# Mutating an antibody Fv against an Adineta PABC domain-containing protein

Target, the PABC domain-containing protein from Adineta (residues unprefixed): MSSLASELASISSPEQQKEFLGNKLFPLVLERVKHPDITSKVTGELLELDNDELCRLIDSQDALSAKIDEVKAEIEACEPLSFPK

Starting Fv (heavy chain H: and light chain L:, each numbered sequentially): VH: DVQLQESGPSLVKPSQTLSLTCSVTGDSIGRGEWSWIRKFPGNRLEYMGYVRRNGKIHYNPSLKSRISITRDTSKNQYYLDLNSVTTEDTATYYCANRDLEYWGQGTLVTVSA VL: DIVLTQSPATLSVTPGNSVSLSCRASQSGNLVPHWYQQKSHESPRLLIKYTDELNSGIPSRFSGSGSGTDFTLSINSVETEDFGMYFCQQRRFNLLTFGGGTKLEIK

Predicted complex (target, then binder):
């Protein structure tokens, strides 16, 4: 059982569990994405995953990097819509 | 050019459901992400929630038990339903894109007995 | 939750003078707030993105700065068209929050 999973299990509130995971995820996402606002969007989408999967992603650099790229691509595809300049 | 326009009743009685429509012209709503915001008397702004391109919805936790955002891509519209309103829900309601770069004109909804 | 506190609530200025509007966050977290202007009977207008990036079409007399928890919108040589409300806004994950606003009015 990872220390992350143990630490998460000590938190009784689902909202606080997601905040804890978000705080762990944000710097990892920022390192890859570089842009704070996009980092927040990607982190927010990742937090919709089950907590077990999030713990696995945090512990696996390759798996997390792949998921970040996938979510970032989805977000960027939405950004180039036809809006007035 | 993309334009957004809110529509719906201007007066709603307490305990009823406030229902608004945002009509989008100039592009398909299926290619974007769309939000609702409201501005209370006294100039306080509150982000209410948004719908993602894939149809997934995220709500402000403060409203989660009362709010519903839906969309109809065939009509190029998306909707806000706010249940069990009180006078505290009196506000100007805006539709906008997710990043709040483009806003509708806003519609004042008064909740009054 | 991150609370954005804007000060002053009202700022009176004679056109031609320069002003600075403050936005303070309740905690740090790599925030890059945006700034909006809202004039009477209009929708909010995006002025500044990501703390200091001027939005397309916005006059260069507007600028933004700051880091950590302290952020500033500056208006050099205020014009009569600039009077109205100003809001800062930030995103943390999927939650967007606004400051309480500063009213810029003629002295």
């Amino acid at each position: 059982m990872s220390s992350l999973a143990s630490e998460l299990a000590s938190i009784s509130s689902p909202e606080q569990q997601k905040e804890f995971l978000g705080n762990k995820l944000f710097p990892l996402v920022l390192e890859r994405v570089k842009h704070p606002d996009i980092t927040s969007k990607v982190t927010g989408e990742l937090l919709e995953l089950d907590n077990d999967e999030l713990c696995r992603l945090i512990d696996s650099q390759d798996a997390l990097s792949a998921k970040i790229d996938e979510v970032k691509a989805e977000i960027e595809a939405c950004e180039p819509l036809s809006f007035p300049k | 050019d993309v334009q957004l326009q809110e529509s719906g009743p201007s007066l709603v009685k307490p305990s009823q459901t406030l229902s608004l429509t945002c009509s989008v012209t100039g592009d398909s709503i299926g290619r974007g992400e769309w939000s609702w915001i409201r501005k209370f008397p006294g100039n306080r702004l509150e982000y209410m929630g948004y719908v993602r391109r894939n149809g997934k919805i995220h709500y402000n936790p403060s409203l989660k038990s009362r709010i519903s955002i839906t969309r109809d891509t065939s009509k190029n519209q998306y909707y806000l339903d706010l249940n069990s309103v009180t006078t505290e829900d009196t506000a100007t309601y805006y539709c906008a894109n997710r990043d709040l770069e483009y806003w509708g004109q806003g519609t004042l909804v008064t909740v009054s007995a | 939750d991150i609370v954005l506190t804007q000060s002053p609530a009202t700022l009176s200025v004679t056109p031609g003078n320069s002003v600075s509007l403050s936005c303070r966050a309740s905690q740090s977290g790599n925030l890059v707030p945006h700034w909006y202007q809202q004039k009477s009977h209009e929708s909010p207008r995006l002025l500044i993105k990501y703390t200091d990036e001027l939005n397309s079409g916005i006059p260069s007399r507007f600028s933004g700065s700051g880091s950590g928890t302290d952020f500033t919108l500056s208006i050099n040589s205020v014009e009569t068209e600039d009077f109205g409300m100003y809001f800062c806004q930030q995103r943390r994950f999927n939650l967007l929050t606004f400051g309480g606003g500063t009213k810029l009015e003629i002295k």

All structures and mutation effects here were predicted by computer, not measured.

## Step 1: H:p.Arg98Trp and L:p.Phe93Gly

In the starting design, the first baseline, H:Arg98 in CDR-H3 formed a salt bridge with Glu45. L:Phe93 in CDR-L3 lay against Gly22, Phe26, Thr43 and Leu47. Honestly, the mutant looked like a large step backward in predicted binding. No reliable complex emerged. Losing either the charge pair or the ring's nonpolar packing could have been responsible.

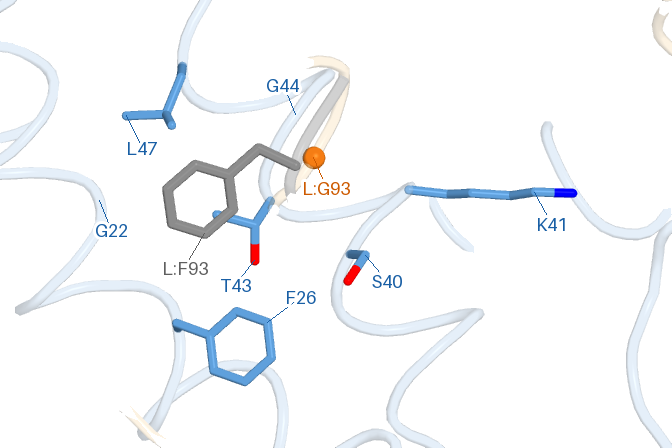
L:p.Phe93Gly near Phe26, Thr43 and Leu47, with the old side chain gray, the new residue orange and the target blue. Here and below, any dashes link polar atoms that lie close in one sampled model; the text follows the consensus of the predictions, so the two can differ.

## Step 2: H:p.Arg98Lys and L:p.Phe93Thr

The same Glu45 salt bridge and ring contacts were at stake. Edited this way, the binder was predicted to bind much less strongly, and its placement was uncertain. Lysine preserved the positive charge, so suspicion fell on threonine, which is too small to replace a phenyl ring.

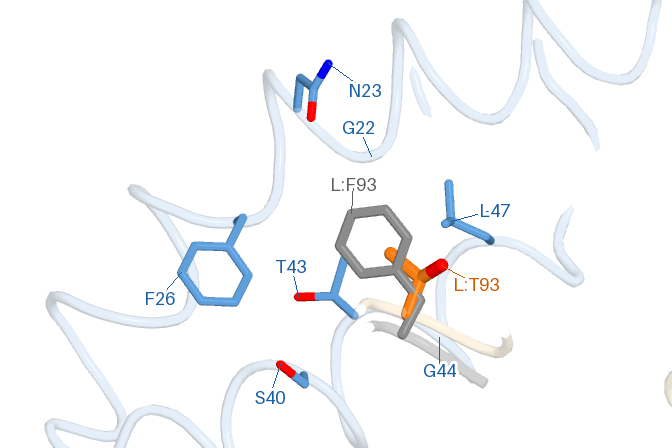
L:p.Phe93Thr beside Gly22, Phe26, Thr43 and Leu47.

## Step 3: H:p.Asp27Lys and H:p.Glu33Ser

In CDR-H1, H:Asp27 grazed Leu81 and Ser82, while H:Glu33 rested against Cys78. Following these mutations, predicted binding was about as strong as before. The lysine only brushed Cys78, and the serine hydrogen-bonded to Glu79, but H:Arg53 lost its bond to the Ala77 backbone. Gains and losses may have cancelled, and the baseline stayed.

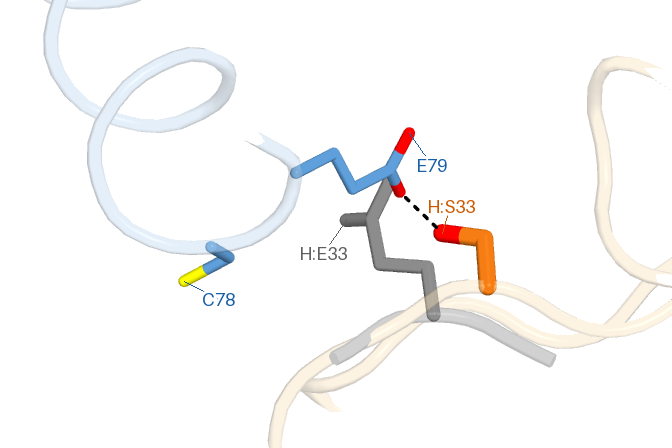
H:p.Glu33Ser with Cys78 and Glu79.

## Step 4: L:p.Arg91Pro and L:p.Asn94Thr

In CDR-L3, L:Arg91 paired with Asp37, lay along Lys41 and bonded through its backbone to Ser40. L:Asn94 hydrogen-bonded to the Gly44 backbone. In this model, the pair appeared to leave the binder worse at binding. The Fv shifted, the threonine bonded to Glu19, and the proline scarcely reached Ser40. Losing the charge partner for Asp37 was one plausible cost.

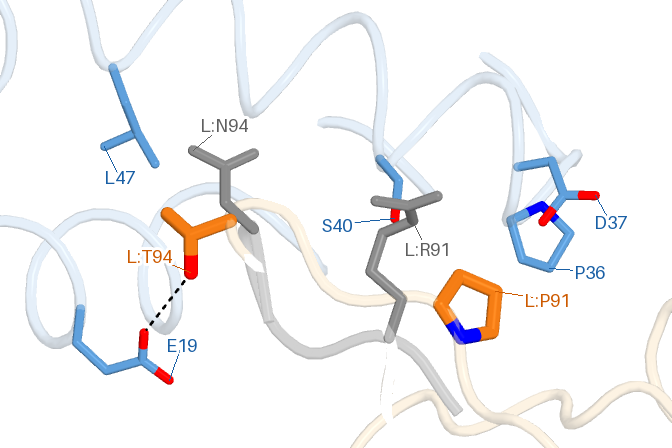
L:p.Arg91Pro and L:p.Asn94Thr near Glu19, Asp37 and Ser40, with the old binder overlaid on the new pose.

## Step 5: L:p.Arg91His and L:p.Phe93Ser

L:Arg91 held Asp37 and Ser40, and L:Phe93 covered the patch around Phe26. Honestly, the prediction looked like a major setback, with no dependable binding arrangement. Histidine is shorter than arginine and mostly uncharged, and serine offers little nonpolar surface, so both may have hurt.

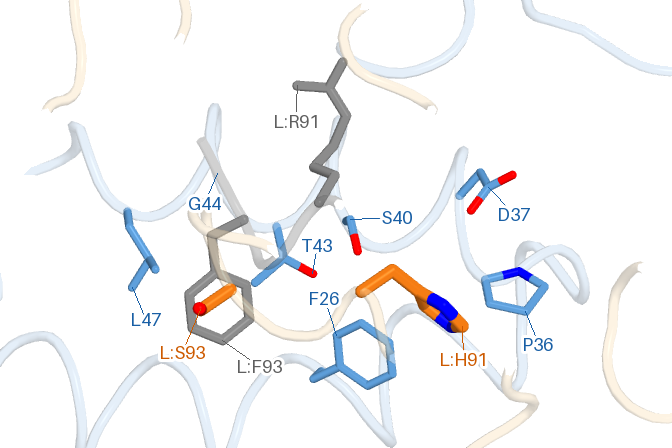
L:p.Arg91His and L:p.Phe93Ser near Phe26, Asp37, Ser40 and Leu47.

## Step 6: H:p.Arg98Tyr

Only H:Arg98, the partner of Glu45, changed. With this mutation, the binder was expected to bind less strongly. The tyrosine leaned against Lys41, and neighboring H:Asp99 lost its salt bridge to that lysine. Ring packing apparently did not repay the lost charge pairing.

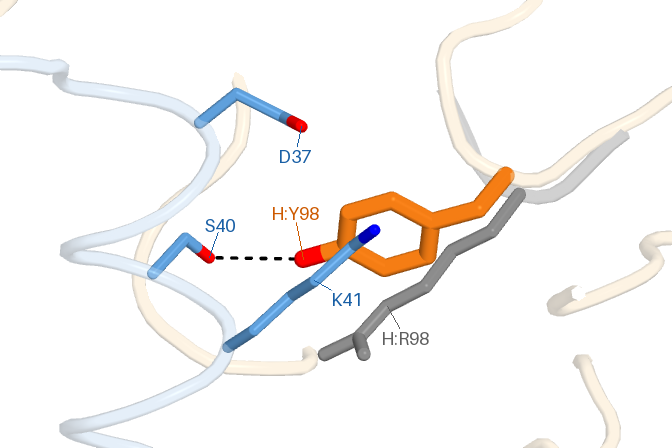
H:p.Arg98Tyr near Asp37, Ser40 and Lys41, with the old binder overlaid on the new pose.

## Step 7: H:p.Asp99Gln and L:p.Phe93Thr

H:Asp99 in CDR-H3 paired with Lys41 but sat near the like charges of Asp37 and Glu79. L:Phe93 lay against the Phe26 patch. Following these mutations, modelled binding was far weaker, and the Fv could not be placed reliably. Threonine at L:93 was shared with step 2, again implicating the missing ring, though glutamine's effect remained unknown.

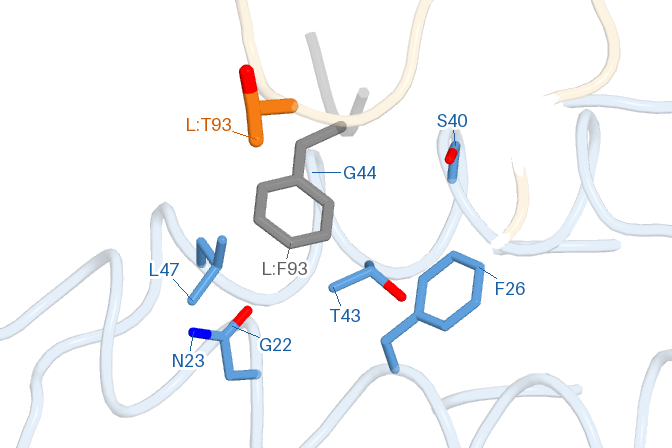
L:p.Phe93Thr near Phe26, Thr43 and Leu47, with the variant overlaid on the earlier pose.

## Step 8: H:p.Lys56Arg and H:p.Arg98Tyr

H:Lys56 in CDR-H2 only skimmed Glu45, the salt-bridge partner of H:Arg98. In this model, the pair appeared to leave binding no better or worse, and the baseline stayed. The tyrosine again met Lys41, while H:Arg56 paired with Glu45 and touched Glu48. Since the tyrosine alone had hurt, the new arginine seemed to compensate, probably by giving Glu45 another positive partner.

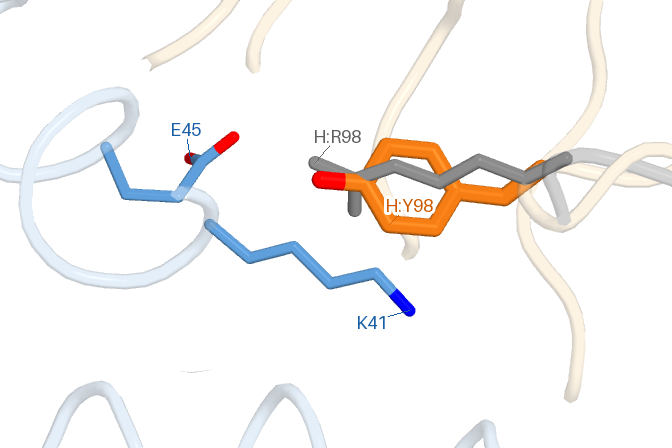
H:p.Arg98Tyr with Lys41 and Glu45.

## Step 9: H:p.Glu33Tyr

H:Glu33 touched Cys78, in an acidic part of the target. Honestly, this mutant looked like an improvement in predicted binding, and it became the baseline. The Fv repositioned, and the tyrosine lay against Glu45 and Glu79, hydrogen-bonding to the former. H:Arg52 gained a salt bridge with Glu48, and H:Arg53 with Glu45. Serine had also removed the negative charge in step 3 without a net gain, so the ring's bulk probably mattered.

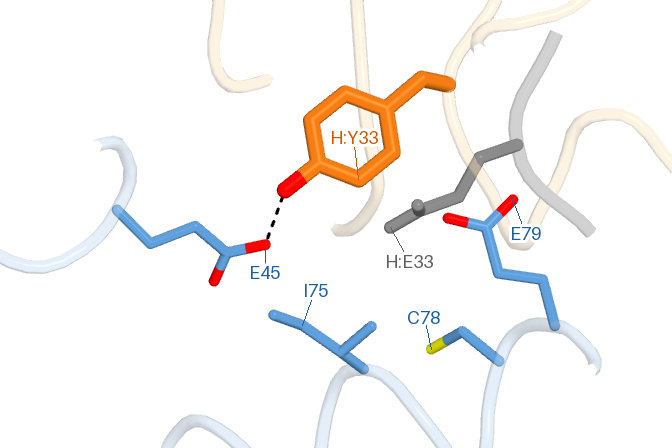
H:p.Glu33Tyr among Glu45, Ile75, Cys78 and Glu79.

## Step 10: H:p.Tyr33Arg and L:p.Phe93Glu

H:Tyr33 contacted Glu45 and Glu79. L:Phe93 covered its usual patch and bonded through its backbone to Ser40. Edited this way, the binder was predicted to bind much less strongly, with no trustworthy docking position. Arginine might suit acidic neighbors, but burying a glutamate against Phe26 and Leu47 would be costly. The two effects could not be separated.

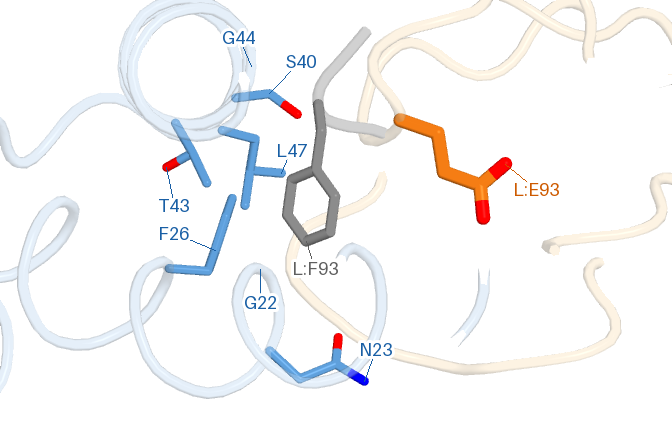
L:p.Phe93Glu near Phe26, Thr43 and Leu47, with the variant overlaid on the earlier pose.

## Step 11: H:p.Tyr33Phe and L:p.Glu53Asp

H:Tyr33 hydrogen-bonded to Glu45, whereas L:Glu53 in CDR-L2 had no lasting target contact. Following these mutations, computed binding was about as strong as before, so the baseline stayed. The aspartate also made no stable contact. The phenylalanine rested on Cys78 and Glu79, while H:Tyr50 and H:Arg98 engaged Glu45. The hydroxyl thus seemed dispensable when other groups could take over.

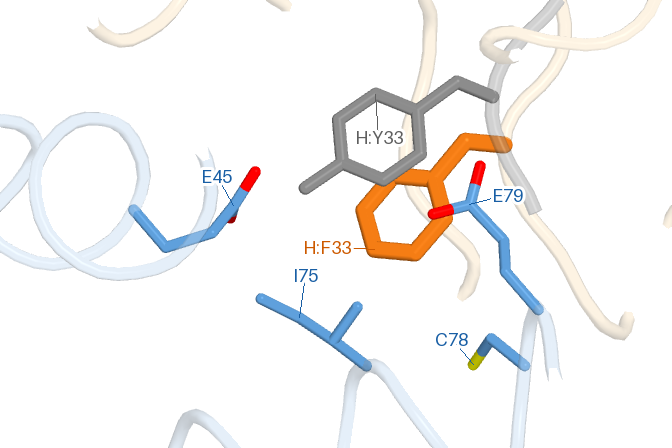
H:p.Tyr33Phe among Glu45, Ile75, Cys78 and Glu79.

## Step 12: L:p.Phe93Tyr

L:Phe93 lay against Gly22, Phe26, Thr43 and Leu47. In this model, adding a hydroxyl appeared to leave binding no better or worse, and phenylalanine was retained. Tyrosine kept the packing and added hydrogen bonds to Asn23 and the Gly22 backbone. Such bonds replace bonds to water, which may explain why they brought no gain.

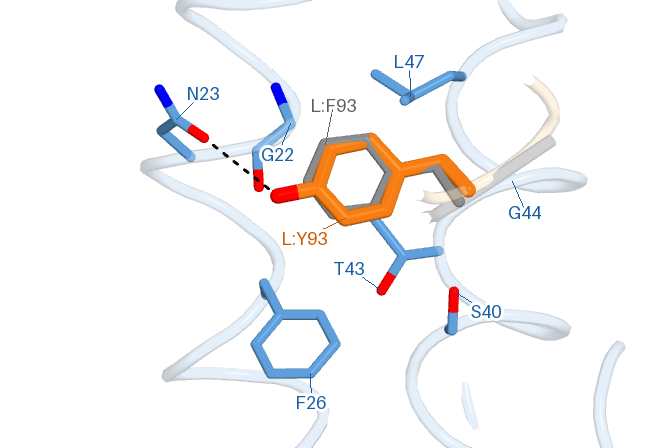
L:p.Phe93Tyr beside Gly22, Asn23, Phe26 and Leu47.

## Step 13: H:p.Arg53Tyr and L:p.Asn94Arg

H:Arg53 in CDR-H2 paired with Glu45 and Glu74 and touched Cys78. L:Asn94 bonded to the Gly44 backbone. Honestly, the prediction looked like an improvement, and both mutations entered the baseline. The tyrosine lay against Glu74 and Cys78, hydrogen-bonding to Glu74. The arginine stretched over Gly44 and Leu47 to pair with Glu48. H:Gly32 also gained a backbone bond with Cys78, and L:Arg92 a salt bridge with Glu19. Better packing and charge matching may both have helped, but neither mutation was tested alone.

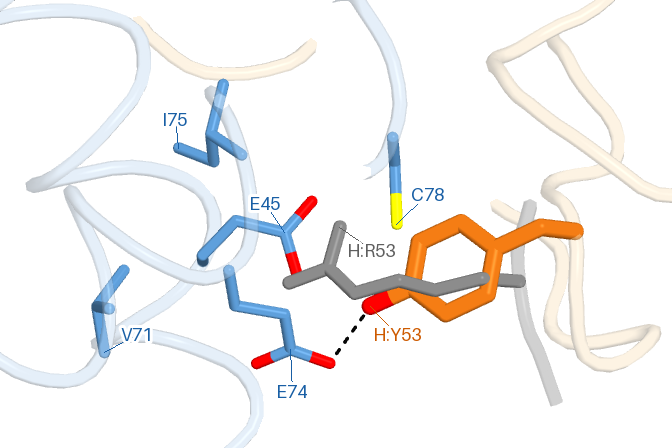
H:p.Arg53Tyr near Glu45, Glu74, Ile75 and Cys78.

## Step 14: L:p.Leu95Asn

L:Leu95 in CDR-L3 made no persistent target contact. With this mutation, the binder was expected to bind less strongly. The asparagine made none either, though L:Arg91 lost its packing against Ser40. The contacts explained little, but leucine may have supported the loop's shape.

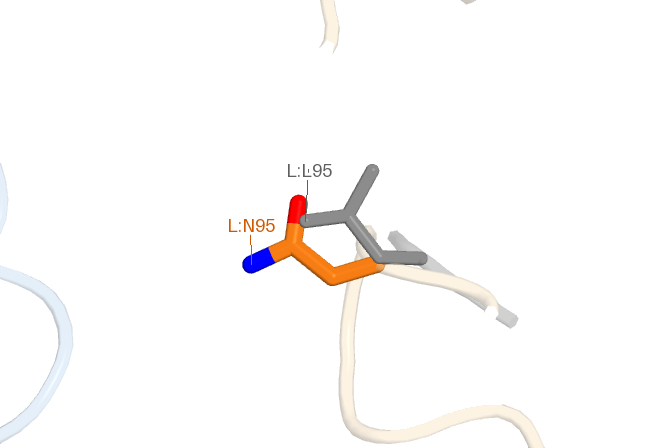
L:p.Leu95Asn, with no target residue close enough to draw.

## Step 15: H:p.Arg98Trp and L:p.Phe93Gly

The mutations of step 1 returned on the newer baseline, where H:Arg98 lay against Lys41 and paired with Glu79. L:Phe93 still covered the Phe26 patch. Following the changes, predicted binding was weaker. The Fv settled in a shifted position, with tryptophan against Asp37, Ser40 and Lys41, and H:Asp99 no longer paired with Lys41. Glycine kept only the backbone bond to Ser40. Contacts gained since step 1 may have cushioned the loss of ring and charge.

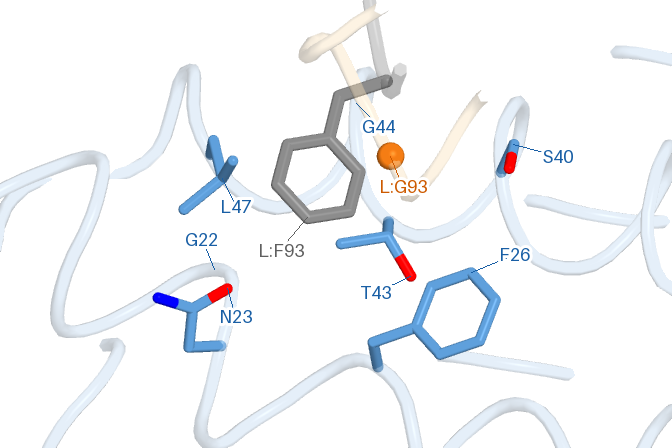
L:p.Phe93Gly near Phe26, Ser40, Thr43 and Leu47.

## Step 16: L:p.Asn30Val and L:p.Arg92Leu

L:Asn30 in CDR-L1 touched Phe26, Leu30 and Pro36. L:Arg92 in CDR-L3 paired with Glu19 and hydrogen-bonded to Asn23. In this model, the pair appeared to leave the binder far worse at binding. Valine kept Phe26 and Pro36, but leucine merely brushed Ser40. Losing the arginine's polar contacts was the likelier cause, although it was not isolated.

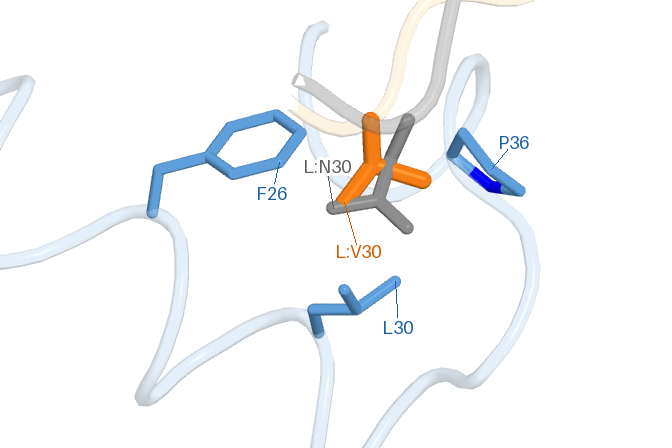
L:p.Asn30Val with Phe26, Leu30 and Pro36.

## Step 17: H:p.His58Phe and L:p.Gly29Val

H:His58 in CDR-H2 had no stable target contact, and L:Gly29 in CDR-L1 grazed Phe26. Honestly, the mutant looked like an improvement in predicted binding, and it became the baseline. The phenylalanine made no lasting contact, and the valine only skimmed Asn23. The Fv shifted, however, bringing H:Asp27 against Pro80 and into hydrogen bonds with the Leu81 and Ser82 backbones, while H:Tyr53 lost its bond to Glu74. The benefit was probably indirect and could not be assigned to either mutation.

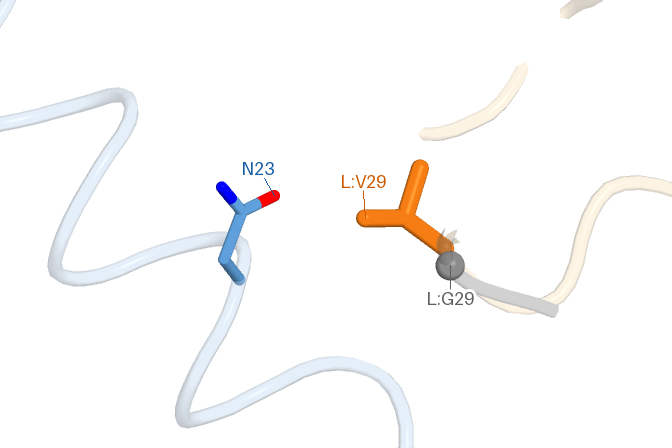
L:p.Gly29Val near Asn23, with the old binder overlaid on the new pose.

## The final design

The best design carried H:p.Glu33Tyr, H:p.Arg53Tyr, H:p.His58Phe, L:p.Gly29Val and L:p.Asn94Arg. It was predicted to bind far better than the start, through a confidently modelled interface.

Final sequence: VH: DVQLQESGPSLVKPSQTLSLTCSVTGDSIGRGYWSWIRKFPGNRLEYMGYVRYNGKIFYNPSLKSRISITRDTSKNQYYLDLNSVTTEDTATYYCANRDLEYWGQGTLVTVSA VL: DIVLTQSPATLSVTPGNSVSLSCRASQSVNLVPHWYQQKSHESPRLLIKYTDELNSGIPSRFSGSGSGTDFTLSINSVETEDFGMYFCQQRRFRLLTFGGGTKLEIK

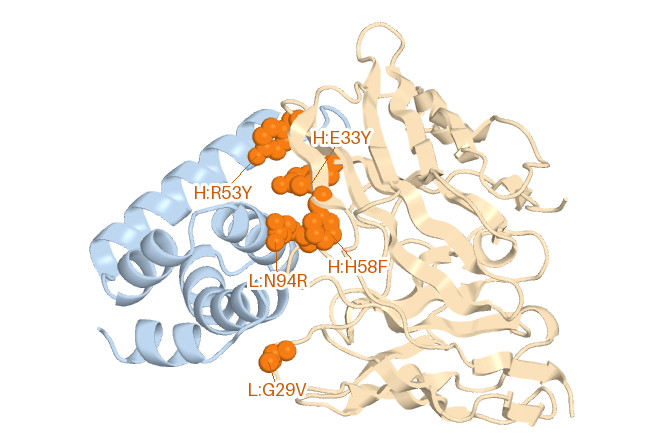
The final complex, with the target pale blue, the binder pale orange and the side chains that differ from the start as orange spheres.

## What this target wants from a binder

The predictions favored an aromatic ring at L:93, either phenylalanine or tyrosine, against Gly22, Phe26, Thr43 and Leu47. Every design with a small or charged residue there fared worse, although each also carried another mutation. Rings also suited H:33, near Glu45, and probably H:53, against Glu74, Ile75 and Cys78.

Around these rings, the predictions favored positive partners for the target's acidic residues. In the final model, L:Arg91 and H:Arg98 met Asp37, L:Arg92 met Glu19, H:Arg52 met Glu45, and L:Arg94 met Glu48. H:Asp99 paired with Lys41, and CDR-H1 hydrogen-bonded to the backbone between Ala77 and Ser82.

The changes to avoid, on these predictions, were removing the L:93 ring, giving up an interface arginine without compensating contacts, and replacing L:Leu95 with a polar residue just because it did not touch the target.